The binder covers a patch of the rice salt stress-induced protein (Oryza sativa subsp. indica) where strands and loops from both ends of the target chain lie together. Two binder helices, the fourth and fifth, meet a mix of nonpolar side chains, polar groups and exposed backbone there.

Target sequence: TLVKIGLWGGNGGSAQDISVPPKKLLGVTIYSSDAIRSIAFNYIGVDGQEYAIGPWGGGEGTSTEIKLGSSEHIKEISGTHGPVYDLADIVTYLKIVTSANNTYEAGVPNGKEFSIPLQDSGHVVGFFGRSGTLIDAIGIYVHP

Starting binder, an 88-residue miniprotein: QNVYEFIEQLPGDLQAAQYEGLEGEEDGAIQRAIEALANSDDPDFRKAAQLFQRQVELQKANGDPFDRTILQQYLTLQLLQIIEKRQQ

Predicted starting complex, target first:
């Protein structure tokens, strides 16, 4: 059973989503500054095919690249969203922890916090959200 | 074998939370769901109570009205994780 949780962030930008339900997340690339500027990810769909999604948002900034090992999955995602630059509500910070206890951080904490730790078998397998030149809002796909 | 079969076996306050949601400005339904999980003889439910309560506390610290959609999504996720564990 696939679960969507979200969104965290503002109502700016355009909606972004995926069409083929995700089965396994392979990697995530995030560009950031004082905010999350873009996100891209690749996953294996329920049809067995690989999909490369994004980048959503704009480019530039600091690159954070997550390549998940064959047995490695994301067990926790957290972050903040709020005002940055002249924008009222943008995803400002993301923190991702994997089953191998690798920790990845992007952006700068600012604003309202969110945190979704997953139990035991839970995997983050994909994303949806809103974006323009930055990431306005983010949500996650989870296999419990 | 599915979410609906599992929901039928839940205590009444958790059934109400799943069927009726966590609606309203008041936090009564939220508190009843937490208490039903926390008072369970089942340790998986008590762990879910701790995790759900932390989500509620996080939203309180943010200072906004509760995002009941996210709270409902997270409660459902916790219950689904229990179902998956027991179907192994």
């Amino acid at each position: 059973t696939l679960v969507k949780i979200g969104l965290w962030g503002g109502n700016g930008g355009s909606a972004q989503d995926i069409s083929v339900p995700p089965k396994k997340l392979l990697g995530v690339t995030i560009y950031s500054s004082d905010a999350i500027r873009s996100i891209a990810f690749n996953y294996i769909g329920v049809d067995g095919q690989e999909y490369a999604i994004g980048p959503w948002g704009g480019g530039e900034g600091t690159s954070t690249e997550i390549k998940l090992g064959s047995s490695e999955h994301i067990k926790e995602i957290s972050g903040t969203h709020g005002p940055v630059y002249d924008l009222a509500d943008i995803v400002t910070y993301l923190k991702i922890v994997t089953s191998a206890n690798n920790t990845y951080e992007a952006g700068v904490p600012n604003g309202k916090e969110f945190s979704i730790p997953l139990q035991d078998s839970g995997h983050v397998v994909g994303f949806f959200g809103r974006s323009g030149t930055l990431i306005d809002a983010i949500g996650i796909y989870v296999h419990p | 074998q599915n979410v609906y079969e599992f929901i039928e076996q839940l205590p009444g306050d958790l059934q109400a939370a799943q069927y009726e949601g966590l609606e309203g400005e008041e936090d009564g339904a939220i508190q009843r769901a937490i208490e039903a999980l926390a008072n369970s003889d089942d340790p998986d439910f008590r762990k879910a109570a701790q995790l759900f309560q932390r989500q509620v506390e996080l939203q309180k610290a943010n200072g906004d009205p509760f995002d009941r959609t996210i709270l409902q999504q997270y409660l459902t996720l916790q219950l689904l994780q229990i179902i998956e564990k027991r179907q192994q």

Every structure and binding effect described here is computed rather than measured.

## Design 1

Binder Gln31 makes no lasting target contact, while Leu58 rests against target Glu113, Phe114 and Ser115. What do you predict Q31E with L58I does to target engagement?

Probably nothing: predicted binding is about the same, and neither change is kept. Glu31 also stays off the target, and Ile58 reaches only Glu113, suggesting that leucine's wider contact is dispensable.

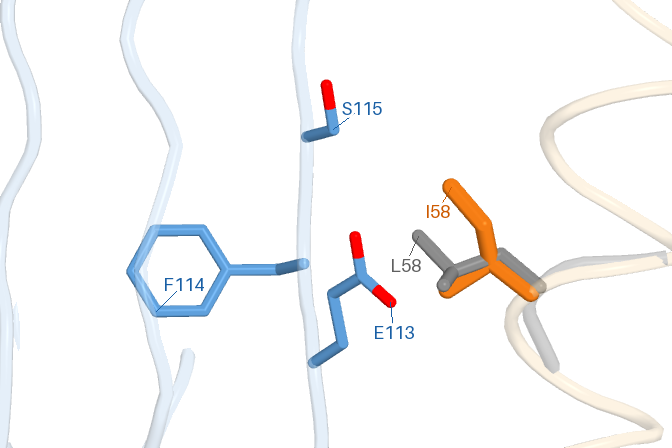
L58I beside target Glu113, Phe114 and Ser115, with the old side chain gray, the new one orange and target residues blue. Throughout, dashed lines are the polar contacts of just the one model drawn; the text counts only contacts that most of the models share.

## Design 2

L58R replaces the same leucine, and Y74I removes a tyrosine that touches target Ile116 and hydrogen-bonds to the Pro117 backbone. Would dropping this pair mean missing a better binder?

No, it is predicted to bind about as well, so the starting design stays. Arg58 forms a salt bridge with target Glu113 and a hydrogen bond to Ser115, while Ile74 leans on Pro117 without bonding to it. Gains at one position may offset losses at the other.

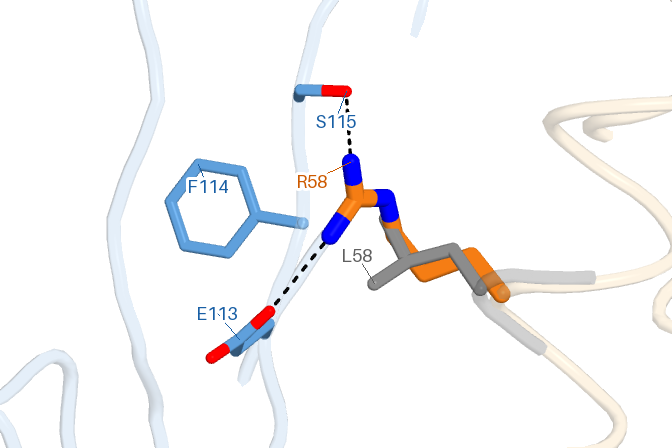
L58R beside target Glu113, Phe114 and Ser115.

## Design 3

Asp64, in a binder loop, forms a salt bridge with target Lys112. Should D64Q bind worse than the best design so far?

No, computed binding is about level, and the change is set aside. Gln64 still lies against Lys112, and its hydrogen bond to that lysine seems an adequate substitute for the charge pair.

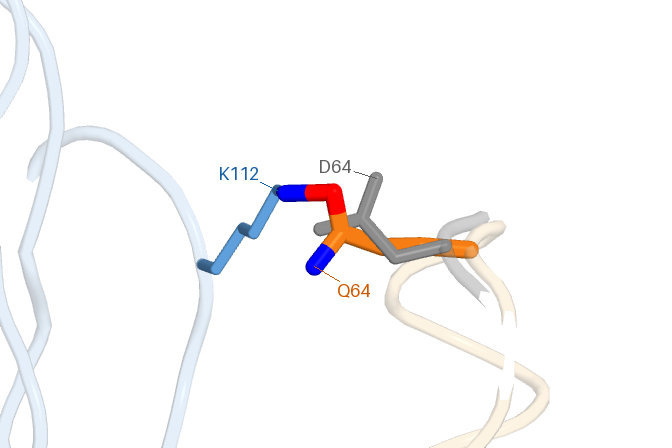
D64Q beside target Lys112.

## Design 4

Leu77, on the binder's fifth helix, contacts target Ile5, Val142 and Pro144. Can you tell whether L77Y binds more tightly or more loosely than the best design so far?

Neither, by prediction, so leucine stays. Tyr77 trades target Ile5 for Leu118 and hydrogen-bonds to the Gln119 backbone. Binder Gln78 loses its own bond to Gln119, which may cancel the gain.

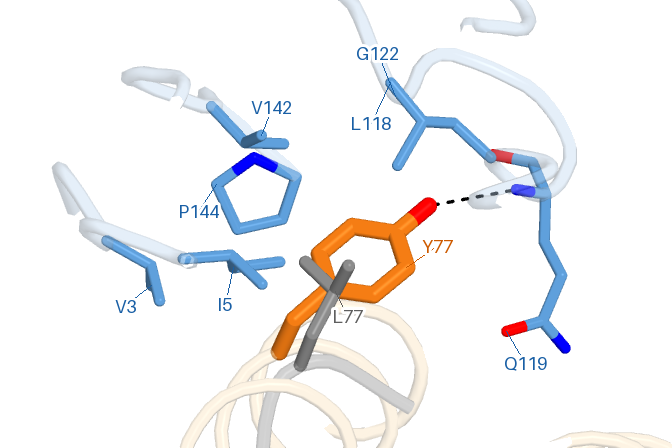
L77Y among target Ile5, Leu118, Gln119, Val142 and Pro144.

## Design 5

L58V shortens the side chain lying on target Glu113, Phe114 and Ser115, and D67N alters a loop aspartate that grazes target Leu7. Good idea or bad idea for binding?

Neither, really: modelled binding holds steady, and the pair is not kept. Val58 touches only Glu113, and Asn67 still just brushes Leu7. Position 58 again appears tolerant.

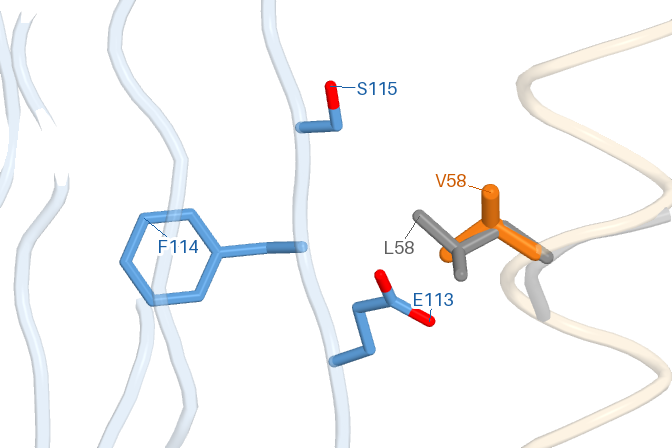
L58V beside target Glu113, Phe114 and Ser115.

## Design 6

Binder Gln73 touches target Ile5 and hydrogen-bonds to the Gly6 backbone, while Leu77 meets Ile5, Val142 and Pro144. Would binding be better or worse after Q73L with L77Y?

Worse, according to the prediction, and the starting design stays. Tyr77 sits as in design 4. Leu73 retains target Ile5, but its nonpolar side chain cannot bond to Gly6. Because L77Y alone is neutral, that missing bond is the likely cost.

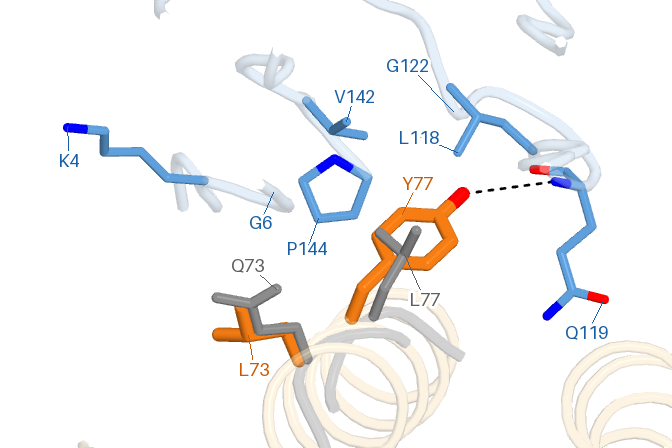
Q73L and L77Y with target Lys4, Gly6, Leu118, Gln119, Val142 and Pro144.

## Design 7

L58V again replaces the leucine on target Glu113, Phe114 and Ser115, and Y74F strips the hydroxyl from the tyrosine bonded to target Pro117. What is the consequence for engagement?

Predicted engagement weakens, and both changes are discarded. Val58 reaches only Glu113, while Phe74 keeps target Ile116 but loses the backbone bond. Since design 5 tolerates L58V, suspicion falls on the hydroxyl, whose loss Arg58 may have masked in design 2.

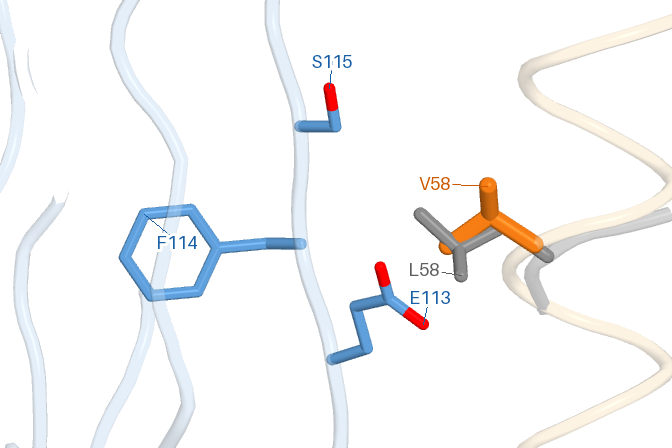
L58V with target Glu113, Phe114 and Ser115.

## Design 8

On the binder's fifth helix, Ile70 sits against target Gly6 and Trp8, and Leu80 against Thr1 and Pro144. Would skipping I70F with L80I mean missing a better binder?

No, skip it: predicted binding falls sharply. Ile80 keeps the same partners, whereas Phe70 leaves Gly6 and touches target Ile5, Trp8 and Ile116. Binder Leu58, Asp64 and Gln73 lose some packing, although Arg54 gains polar contacts. The bulky ring may unsettle the interface, but neither change is tested alone.

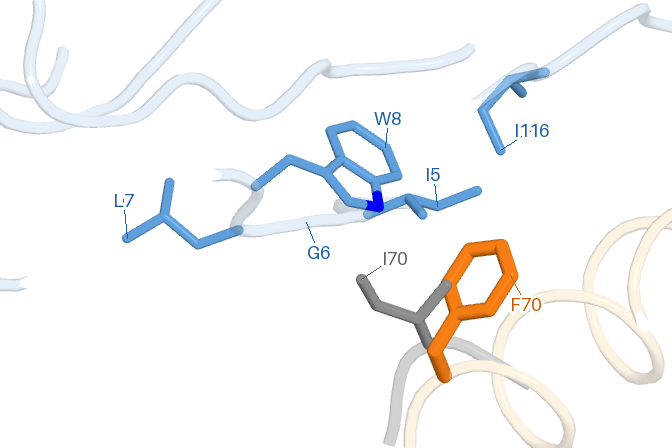
I70F among target Ile5, Gly6, Leu7, Trp8 and Ile116.

## Design 9

Gly28, in the binder's third helix, has no stable target contact. Binder Gln81 touches target Gln119 and Pro144 and bonds to the Gln119 backbone. Should G28E with Q81N bind worse than the best design so far?

No, it is expected to bind slightly better, and both changes carry forward. Asn81 keeps just the backbone bond, Glu28 stays off the target, and binder Glu84 gains hydrogen bonds to target Thr1. Those bonds may help, as may replacing a flexible glycine within a helix.

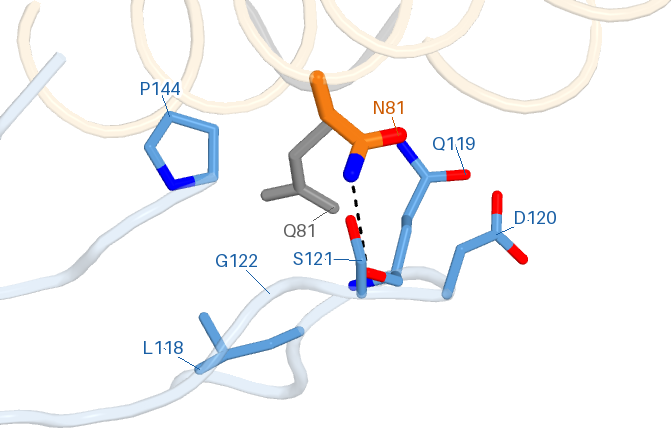
Q81N near target Leu118, Gln119, Asp120, Ser121, Gly122 and Pro144.

## Design 10

Neither Gln18, in the binder's second helix, nor Phe66, in a binder loop, touches the target consistently. Would you say Q18M with F66L binds more tightly or more loosely?

More tightly, as computed, making this the best design so far. Met18 and Leu66 make no lasting target contact either, and binder Gln78 and Glu84 lose some contact with the target. The contacts do not explain the gain.

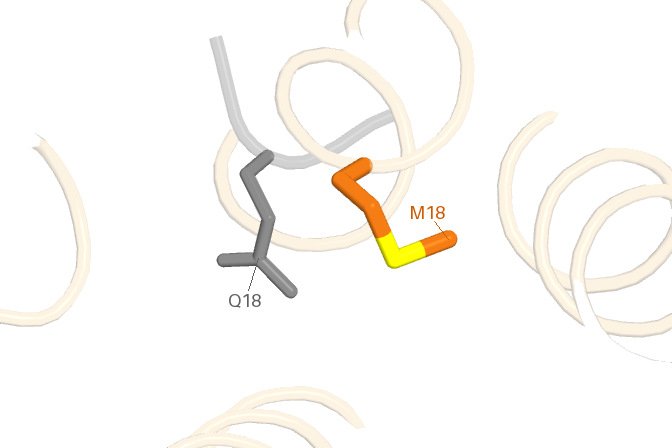
Q18M, with the old binder laid onto the new pose and no target residue close enough to draw.

## Design 11

Binder Asn62 touches target Lys112 and bonds to the Glu113 backbone, while Tyr74 holds Ile116 and the Pro117 backbone. N62Q with Y74V: good idea or bad?

Bad, as modelled binding drops, and neither change is kept. Gln62 preserves its backbone bond, but Val74 loses the bond to Pro117 and scarcely reaches Ile116. Losing the tyrosine is the likelier cause.

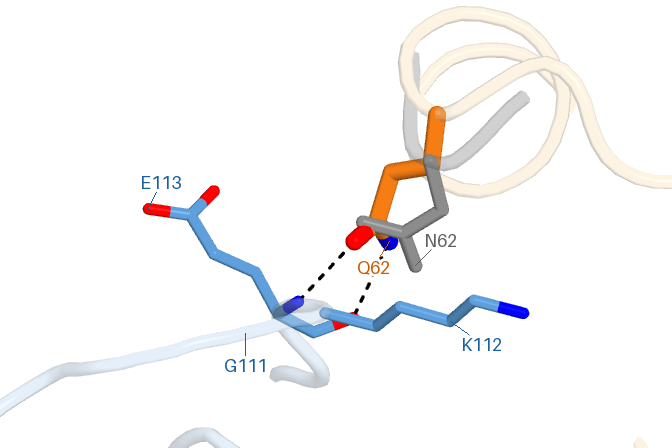
N62Q beside target Gly111, Lys112 and Glu113.

## Design 12

In the best design so far, Leu77 contacts target Val3, Ile5, Val142 and Pro144. Would this binder do better or worse after L77Y?

Better, by prediction, and the change carries forward. Tyr77 nestles against target Leu118, Gly122, Val142 and Pro144 and bonds to the Gln119 backbone, pairing a nonpolar ring with a polar tip. Unlike in design 4, it reaches Gly122 and costs no contact elsewhere. Perhaps the shorter Asn81, one helical turn away, leaves it room, though other binder positions also differ.

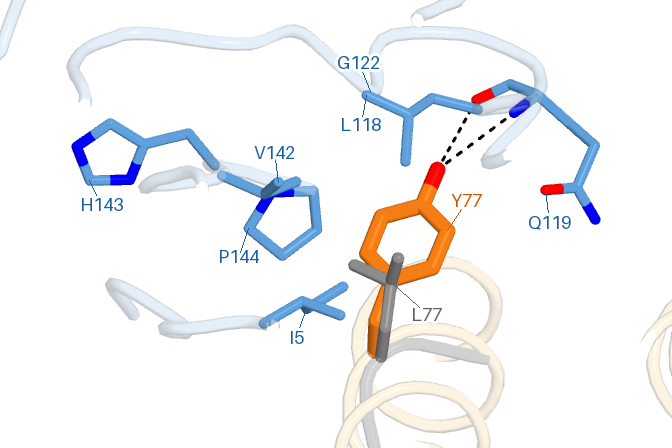
L77Y among target Ile5, Leu118, Gln119, Gly122, Val142 and Pro144.

## Design 13

E25K reverses a loop charge with no regular target contact, and Y77L replaces the tyrosine bonded to target Gln119. What do you predict for engagement?

It is probably weaker, though the prediction is uncertain, and neither change is kept. Lys25 stays off the target. Leu77 regains target Val3 and Ile5 but gives up Leu118, Gly122 and the backbone bond, plausibly undoing the previous gain.

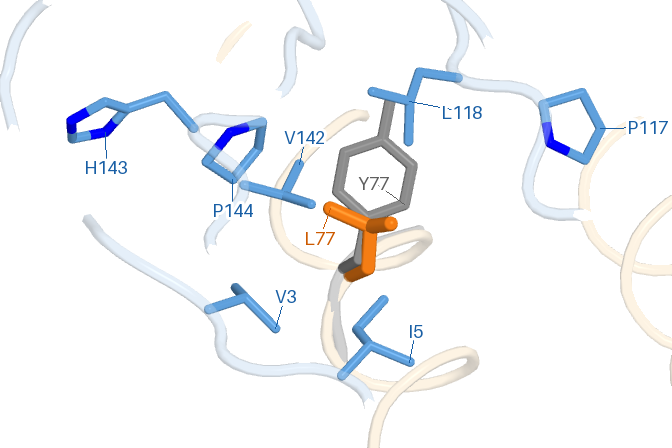
Y77L among target Val3, Ile5, Leu118, Val142 and Pro144.

## Design 14

Q31E and L58I return, with binder Gln31 still off the interface and Leu58 on target Glu113, Phe114 and Ser115. Would leaving them out mean missing a better binder?

No, expected binding is about the same, and they are left out. Glu31 finds no target partner and Ile58 touches only Glu113, again suggesting that the other contacts matter little.

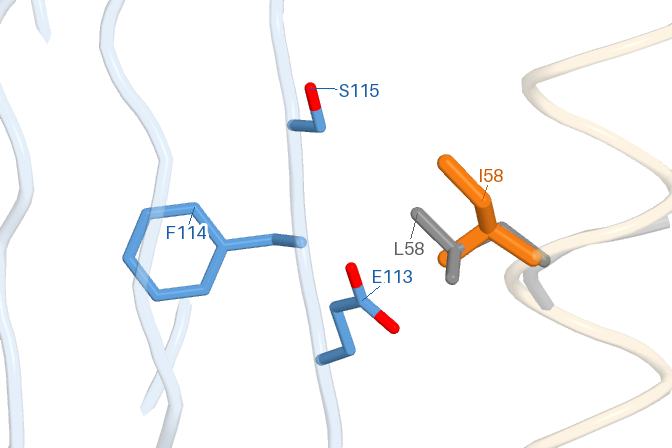
L58I with target Glu113, Phe114 and Ser115.

## Design 15

Binder Asn62 and Gln73 bond to the backbone of target Glu113 and Gly6, respectively. Should N62Y with Q73W bind worse than the best design so far?

Yes, predicted binding is worse, and the pair is rejected. Tyr62 retains the Glu113 bond, while Trp73 lies on target Val3 and Ile5 without bonding to Gly6. That loss echoes design 6, although the bulk of either ring could contribute.

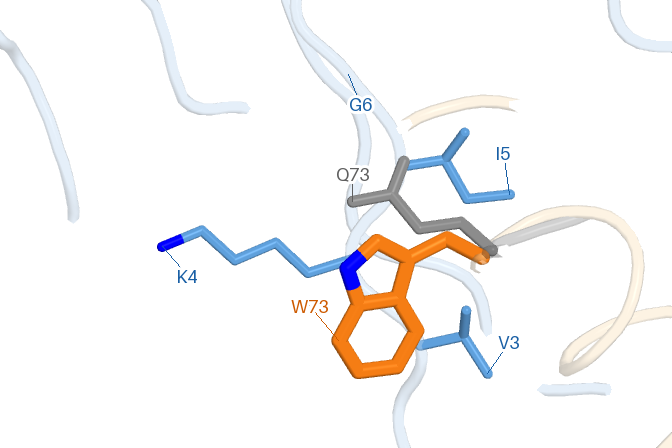
Q73W beside target Val3, Lys4, Ile5 and Gly6.

## What this target wants

The best overall is design 12, which carries Q18M, G28E, F66L, L77Y and Q81N. It is predicted to bind far better than the start, with a confidently modelled interface.

Final sequence: QNVYEFIEQLPGDLQAAMYEGLEGEEDEAIQRAIEALANSDDPDFRKAAQLFQRQVELQKANGDPLDRTILQQYLTYQLLNIIEKRQQ

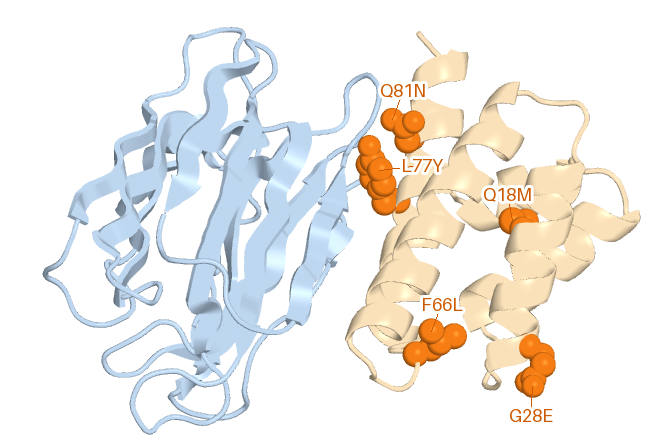
The final complex, with the target pale blue, the binder pale orange and side chains that differ from the start as orange spheres.

The predictions favor a fifth helix that hydrogen-bonds to exposed target backbone: binder Gln73 to Gly6, Tyr74 to Pro117, and Tyr77 and Asn81 to Gln119. Tyrosine at 77 helps only once the other retained changes are present, and those at 18, 28 and 66 have no clear contact role. Aliphatic Ile70 and Leu80 supply nonpolar packing.

Along the target strand from Lys112 to Ser115, the predictions are more permissive. Binder position 58 accepts leucine, isoleucine, valine or arginine, and 64 accepts aspartate or glutamine, while Asn62 supplies another backbone bond.

They argue against leucine or tryptophan at binder position 73, giving up Tyr74 without compensation, and above all combining I70F with L80I, though each warning rests on paired changes.